An aspartate on one of the target's helices sits at the heart of this site, with further acidic side chains on one side of it and a hydrophobic patch on the other. The target is a UPF0175 family protein from Chloroflexota, possibly a single domain of it, and the binder is a 113-residue nanobody. Every structure and outcome here comes from computer prediction, with nothing measured at the bench.

Target sequence: MLNRTPEELSRDLRLYAALMLFWLGKLSSGAAAEMAGVPRVMFLDLCDEYGIPVSQITPAELRAEVTG

Starting nanobody: DVQLVESGGGLVQPGGSLRLSCAASESISSSYSYAWYRQGPGEQRELVAVISNRGNTFYADSVKGRFTISRDNAKNMVYLLMSNLRPEDTAVYYCNRFIPGPWGQGTQVTVSS

A model of the two together, with the target as the first chain:
Amino acid sequence: MLNRTPEELSRDLRLYAALMLFWLGKLSSGAAAEMAGVPRVMFLDLCDEYGIPVSQITPAELRAEVTG
Amino acid sequence: DVQLVESGGGLVQPGGSLRLSCAASESISSSYSYAWYRQGPGEQRELVAVISNRGNTFYADSVKGRFTISRDNAKNMVYLLMSNLRPEDTAVYYCNRFIPGPWGQGTQVTVSS
């Protein structure tokens, strides 16, 4: 990680941000995948790799469940 | 400490094929995604192909349809099958996790007539 080109570092940081924002419920899996620059299925596999629950409810779904 | 060692590079004519291998000094974790990268002369290192822990793959546009990444967890191997090679594919090829750890020495692929 420390021996990285600027583009490599930028990609890594974007992926970490996407994973964190998804984990915090700030982005849907689709939006997070777009931020990370990978297909959604790949993003979900990365969530599994990093121990982030892949069945996580989106913020919109969570609001609907709480109000309904 | 897991080391990833690249091999299988060489000199090949345009239109040819090569299979690169990535061997781990210890068991490759089935939980990790692995990737191939390359760095051409005077260029920045670029992502070529990714294979997830579940076998899903993703390719750079420049190699899509010509390169195939695969993994064999029983043999602790990740592979890159390169077909229809072009001079533009000339580079040192590196294997690593998708979010890279330390780089190995790579394996040179030269596509020249």

Residues are numbered sequentially along each chain, with no antibody numbering scheme. The nanobody's CDR2 surrounds that aspartate, Asp45, and reaches the target's Asp48, Pro39, Val41 and Met42. CDR1 meets target Glu49, while CDR3 lies against target Leu15, Tyr16, Val38, Leu46 and Tyr50 and hydrogen-bonds to Arg4. Each round mutates the parent sequence, meaning the best nanobody so far.

## Round 1: Position 54

What happens when we change Arg54 to His in CDR2? The variant ranks about level with the parent sequence, which stays. Arginine forms salt bridges with target Asp45 and Asp48. Histidine still rests against Asp45 and hydrogen-bonds to Asp48, which may be compensation enough here.

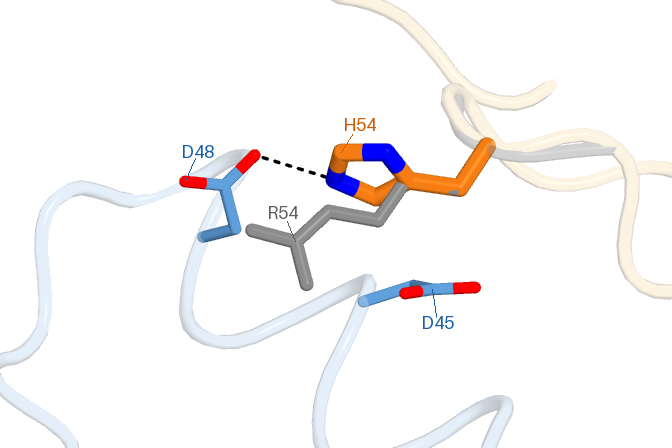
Arg54 to His beside target Asp45 and Asp48, with the old side chain gray, the new one orange and target residues blue. Only one of the repeated predictions is pictured each time, with dashes for its possible hydrogen bonds; the discussion ignores those that don't recur across predictions.

## Round 2: Positions 50, 54 and 100

How about Val50 to Lys, Arg54 to Val and Pro100 to Tyr together? They score far below the parent sequence and are dropped. The original residues touch, respectively, target Met42, the two aspartates and Arg4. The variant cannot be placed reliably, so its contacts are unknown, though a charge beside hydrophobic Met42 is one plausible problem.

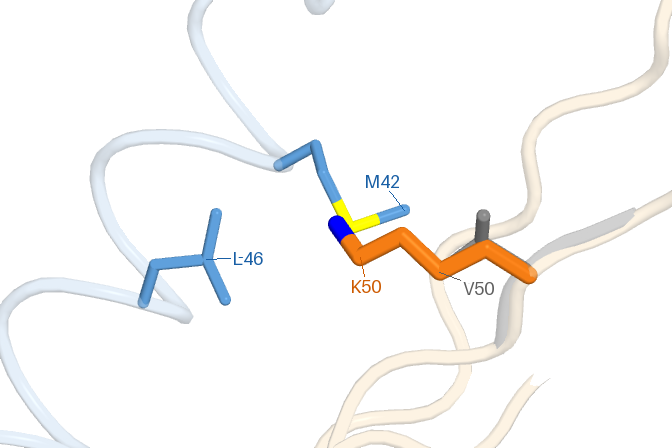
Val50 to Lys, overlaid on the earlier design's pose, near target Met42 and Leu46.

## Round 3: Positions 31, 58 and 98

What do you expect from Ser31 to Gly, Phe58 to Leu and Phe98 to Tyr? This combination ranks better and becomes the parent sequence.

Where Phe58 rests on target Pro39, leucine also reaches Val38 and Met42. Tyr98 keeps target Leu15 and Leu46, gives up Val38, and gains packing and a backbone hydrogen bond with Arg11. Position 31 remains peripheral. In the framework, Trp103 picks up target Asn3, while Arg45 stops packing against target Glu8. A better fit at 58 or 98 seems likely, but we cannot divide the credit.

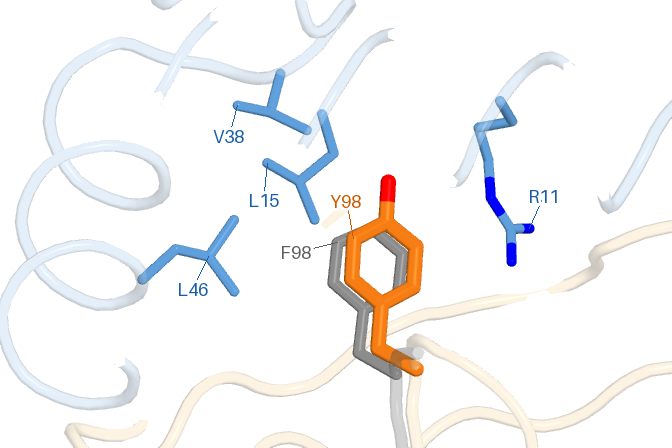
Phe98 to Tyr among target Arg11, Leu15, Val38 and Leu46.

## Round 4: Position 33

And Ser33 to Arg, in CDR1? It ranks far worse, so serine stays. Ser33 hydrogen-bonds to target Glu49 through both backbone and side chain, whereas the arginine variant yields no trustworthy complex. Opposite charges look attractive on paper, but such a close approach probably leaves little room for a long side chain.

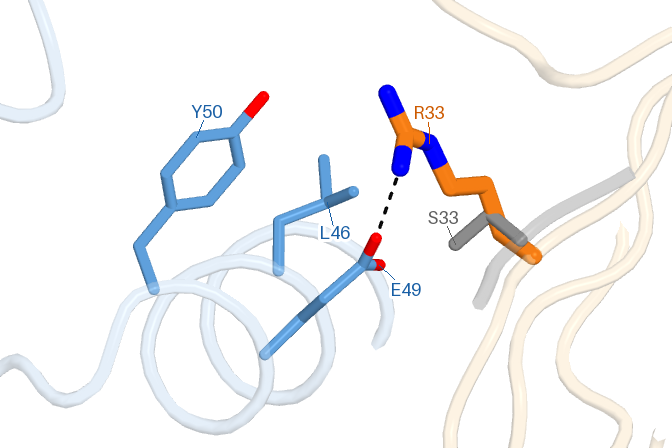
Ser33 to Arg near target Leu46, Glu49 and Tyr50.

## Round 5: Positions 31, 32 and 100

Where do Gly31 to Ala, Tyr32 to Phe and Pro100 to Ala take us? The variant scores below the parent sequence and is set aside. The CDR1 contacts hardly change, but Ala100 loses proline's packing and backbone hydrogen bond with target Arg4. Nearby, binder Tyr98 leaves target Arg11 and Leu15, and binder Ile99 leaves target Asp12. That suggests a disturbed CDR3, without isolating the cause.

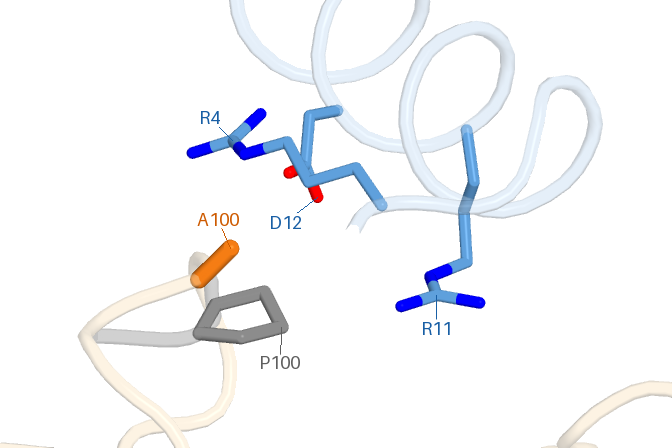
Pro100 to Ala near target Arg4, Arg11 and Asp12.

## Round 6: Positions 32, 52 and 57

What if we combine Tyr32 to Phe, Ser52 to Leu and Thr57 to Ile? The result ranks far worse, and none is kept. In the parent sequence, Tyr32 leans on target Glu49, Ser52 hydrogen-bonds to target Asp45, and Thr57 only grazes the surface. Leucine's side chain cannot supply that bond, but with no dependable model of the variant, this remains a suspicion.

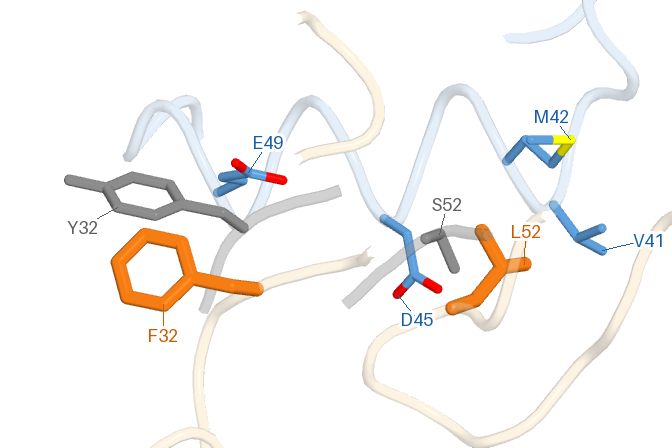
Ser52 to Leu and Tyr32 to Phe, with target Val41, Met42, Asp45 and Glu49.

## Round 7: Position 32

How does Tyr32 to His fare on its own? It scores above the parent sequence and is carried forward. Packing against target Glu49 gives way to a hydrogen bond, and binder Tyr98 regains target Val38. A smaller polar side chain may suit this acidic edge, though we cannot yet say that the bond is the reason.

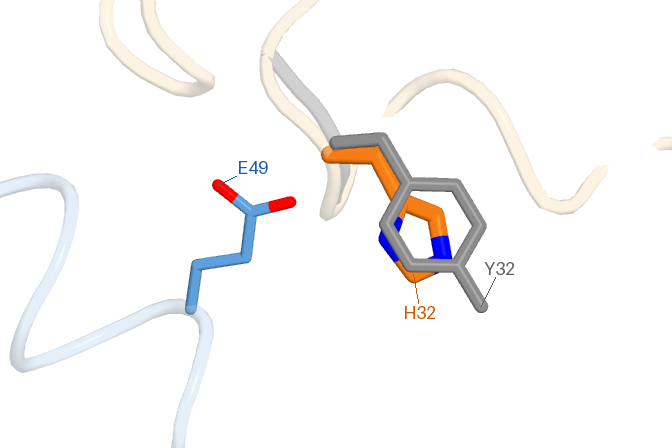
Tyr32 to His beside target Glu49.

## Round 8: Positions 31, 53 and 58

What follows from Gly31 to Ser, Asn53 to Ser and Leu58 to Asn? The design scores far below the parent sequence and is discarded. Ser53 lacks asparagine's hydrogen bond to target Asp48, and Asn58 puts a polar amide against target Pro39 and Met42, where leucine sat. Binder His32, Arg54 and Tyr98 also lose interactions with target Glu49, Asp48 and Arg11, respectively. Several losses may be adding up.

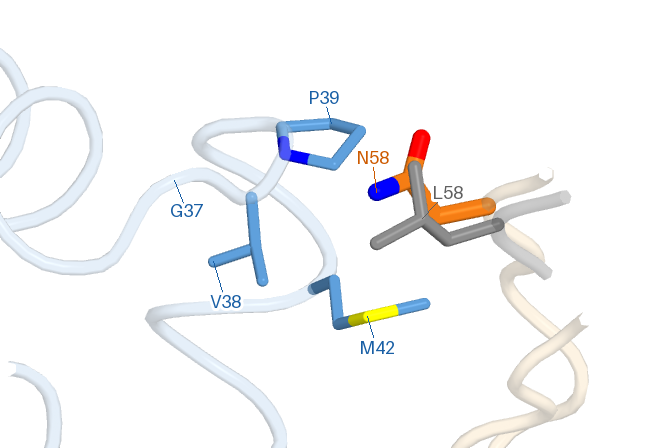
Leu58 to Asn near target Gly37, Val38, Pro39 and Met42.

## Round 9: Position 54

What does Arg54 to His do in the present parent sequence? This time it ranks worse, and arginine stays. As before, salt bridges to target Asp45 and Asp48 are lost, leaving packing on the former and a hydrogen bond to the latter. These contacts do not explain the different outcome, which may depend on the mutations adopted since.

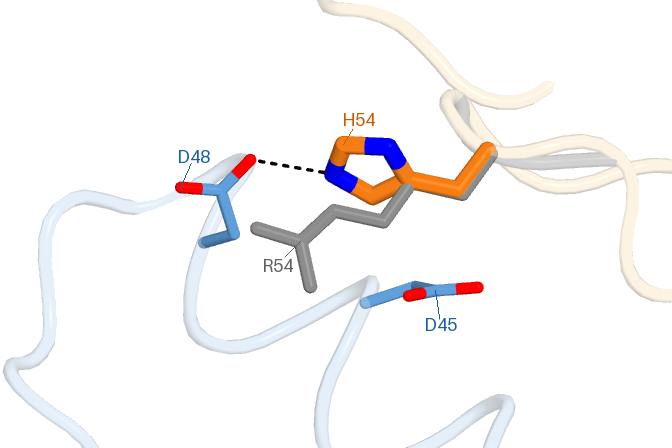
Arg54 to His beside target Asp45 and Asp48.

## Round 10: Positions 54, 56 and 98

Where would you place Arg54 to Tyr, Asn56 to Leu and Tyr98 to Phe? Together they rank far worse and are left behind. No reliable pose emerges. The new side chains cannot reproduce Arg54's salt bridges or Asn56's hydrogen bond to target Asp45, so the acidic helix may be left short of polar partners. Reverting position 98, which touches target Arg11, could also contribute.

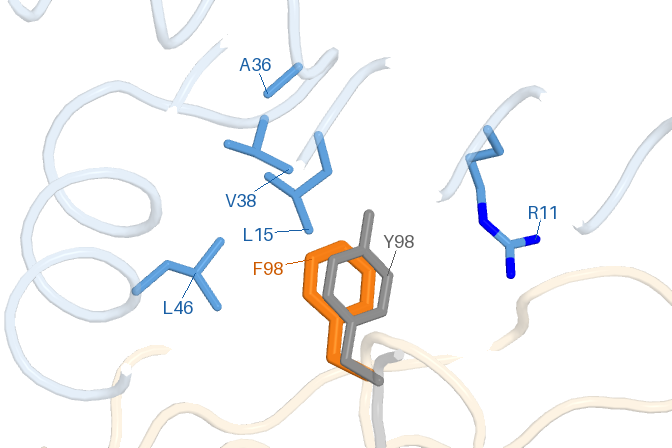
Tyr98 to Phe among target Arg11, Leu15, Ala36, Val38 and Leu46.

## Round 11: Position 101

What about Gly101 to Arg, in CDR3? It scores far below the parent sequence, so glycine remains. Either residue only brushes target Arg4, but neighboring binder Pro100 loses its backbone hydrogen bond to it, even as binder Ile99 gains target Tyr50. Perhaps the loop needs glycine's backbone freedom, or the two arginines repel.

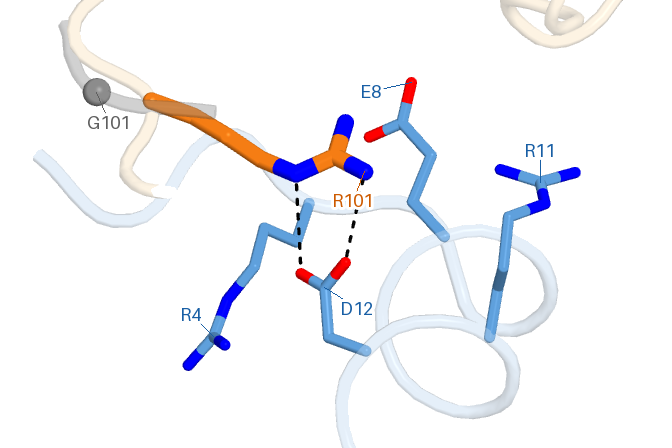
Gly101 to Arg near target Arg4, Glu8, Arg11 and Asp12.

## Round 12: Position 99

Which way does Ile99 to Val move the design? It ranks better, and valine joins the parent sequence. Isoleucine lies against target Leu15 and Tyr16, while valine, one carbon smaller, keeps only Tyr16. The contacts offer no explanation for the gain, although a smaller branched side chain might let the loop settle more easily.

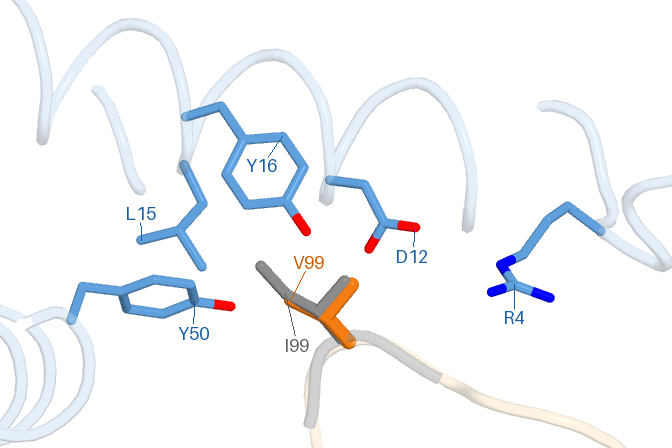
Ile99 to Val with target Arg4, Asp12, Leu15, Tyr16 and Tyr50.

## Round 13: Position 100

What comes of changing Pro100 to Ser? The variant scores below the parent sequence and is not kept. Serine loses both the packing and the backbone hydrogen bond with target Arg4, and binder Trp103 comes away from target Glu8. Proline's ring restricts the backbone, which may hold this stretch in position.

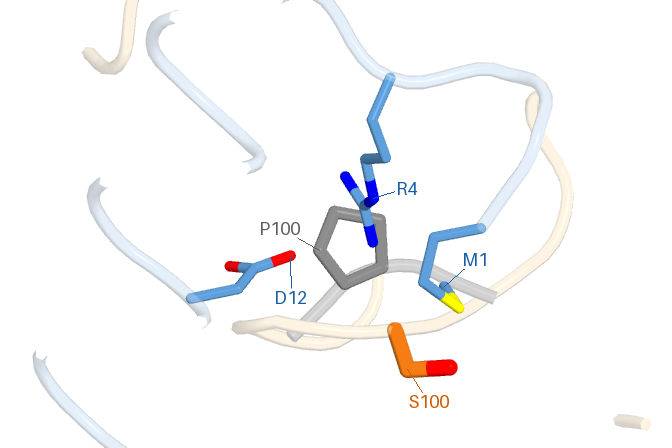
Pro100 to Ser near target Met1, Arg4 and Asp12.

## Round 14: Position 100

And with a larger, hydrophobic side chain, Pro100 to Leu? That ranks far worse, leaving proline in place. Leucine trades target Arg4 for Asp12 and Tyr16. Binder Gly101 and Trp103 now engage Arg4, and binder Val99 reaches target Leu15, but Tyr98 and Trp103 lose target Arg11 and Glu8, respectively. The loop seems to rearrange, and its new contacts do not amount to a better fit.

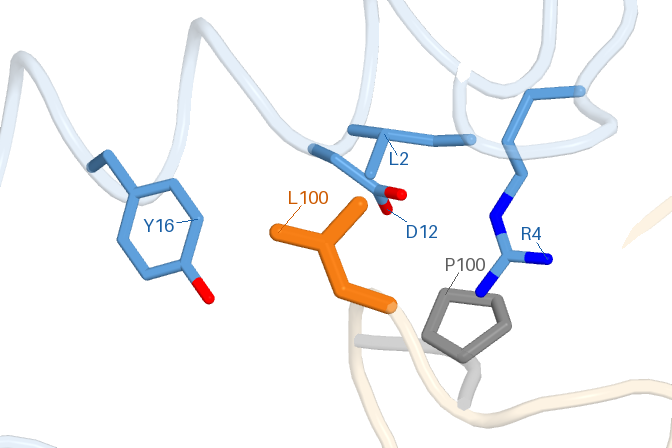
Pro100 to Leu near target Leu2, Arg4, Asp12 and Tyr16.

## Round 15: Position 32

What would you predict for His32 to Glu? It scores about the same as the parent sequence, which keeps histidine. The hydrogen bond to target Glu49 disappears, and the two glutamates scarcely meet, perhaps limiting repulsion. That bond therefore looks dispensable, and the gain in round 7 may owe more to removing tyrosine.

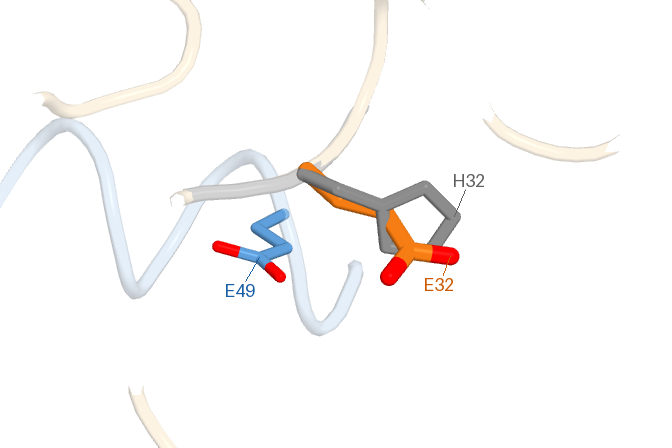
His32 to Glu beside target Glu49.

## Round 16: Position 54

How does Arg54 to Thr compare? The ranking is essentially unchanged, and arginine is retained. Threonine gives up the salt bridges and the contact with target Asp48, but packs against Asp45 and hydrogen-bonds to it. A short, neutral partner for that aspartate can apparently serve as well.

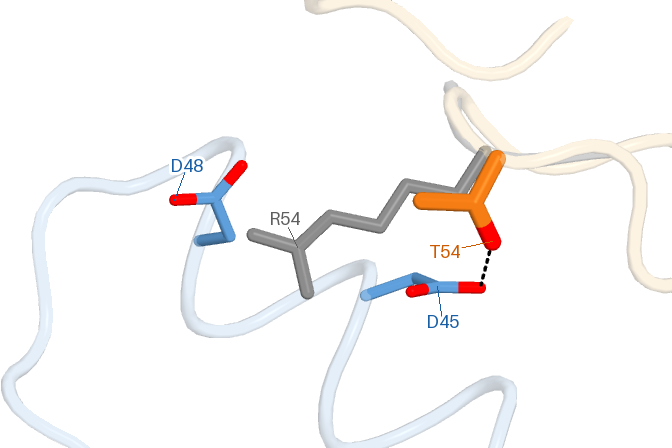
Arg54 to Thr beside target Asp45 and Asp48.

## Round 17: Position 100

What if we remove a side chain altogether, with Pro100 to Gly? The design ranks worse and is dropped. Glycine preserves the backbone hydrogen bond to target Arg4 but loses the packing, while binder Tyr98 and Trp103 slip off target Leu15 and Glu8. So the bond alone seems insufficient, and proline's shape or stiffness probably matters too.

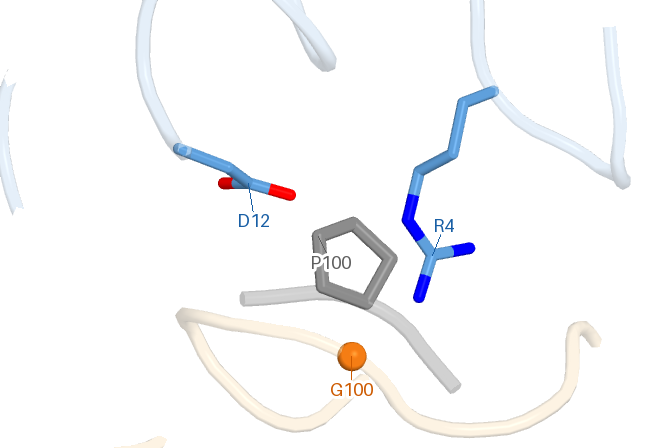
Pro100 to Gly near target Arg4 and Asp12.

## Round 18: Positions 57, 98 and 101

How do Thr57 to Val, Tyr98 to Asn and Gly101 to Ala do together? They score far below the parent sequence, which stands. The prediction settles on no convincing pose. Asparagine is unlikely to replace tyrosine's ring against target Arg11, Leu15 and Leu46. Thr57 and Gly101 make only glancing contact, but round 11 warns against dismissing such positions.

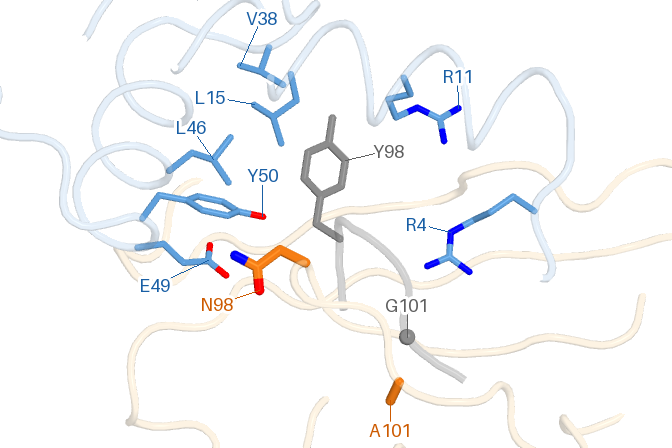
Tyr98 to Asn and Gly101 to Ala, overlaid on the earlier design's pose, with target Arg4, Arg11, Leu15, Val38, Leu46, Glu49 and Tyr50.

## Round 19: Position 54

Where does Arg54 to Lys land? It ranks roughly even with the parent sequence, so arginine stays. Lysine lies against target Asp45 and Asp48 without arginine's salt bridges, again suggesting that those bridges are optional.

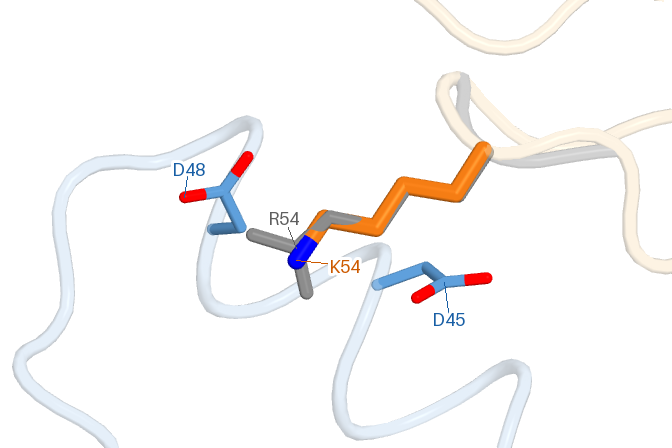
Arg54 to Lys beside target Asp45 and Asp48.

## What the target wants

The best design is the one from round 12, carrying Ser31 to Gly, Tyr32 to His, Phe58 to Leu, Phe98 to Tyr and Ile99 to Val. It ranks far better than the start, and its interface is predicted with confidence.

Best sequence: DVQLVESGGGLVQPGGSLRLSCAASESISSGHSYAWYRQGPGEQRELVAVISNRGNTLYADSVKGRFTISRDNAKNMVYLLMSNLRPEDTAVYYCNRYVPGPWGQGTQVTVSS

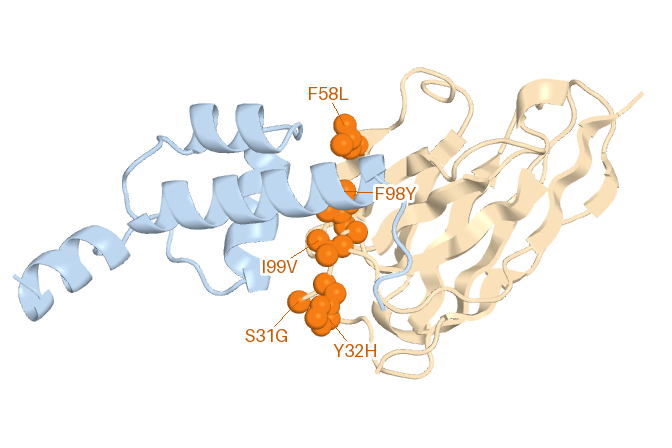
The whole final complex, with the target pale blue, the binder pale orange and side chains that differ from the start as orange spheres.

Along the target's Asp45, Asp48 and Glu49, the predictions favor compact hydrogen-bonding residues on the binder: Ser33 and, judging only from combined mutations, Ser52, Asn53 and Asn56. Positive charge appears optional, since position 54 accepts Arg, Lys or Thr, though His is less dependable. Position 32 does better with His than Tyr, and about as well with Glu as with His.

Over the target's hydrophobic surface, the favored design sets Val50 and Leu58 against target Met42, Tyr98 against target Leu15, Leu46 and neighboring Arg11, and Val99 against target Tyr16. Of these, only Val99 is tested alone. Beside target Arg4, the predictions prefer binder Pro100 to every replacement tried, with Gly101 following it.

They argue against arginine at binder positions 33 and 101, against replacing the proline, and against combinations that strip polar groups from CDR2 or put polar side chains on the hydrophobic patch.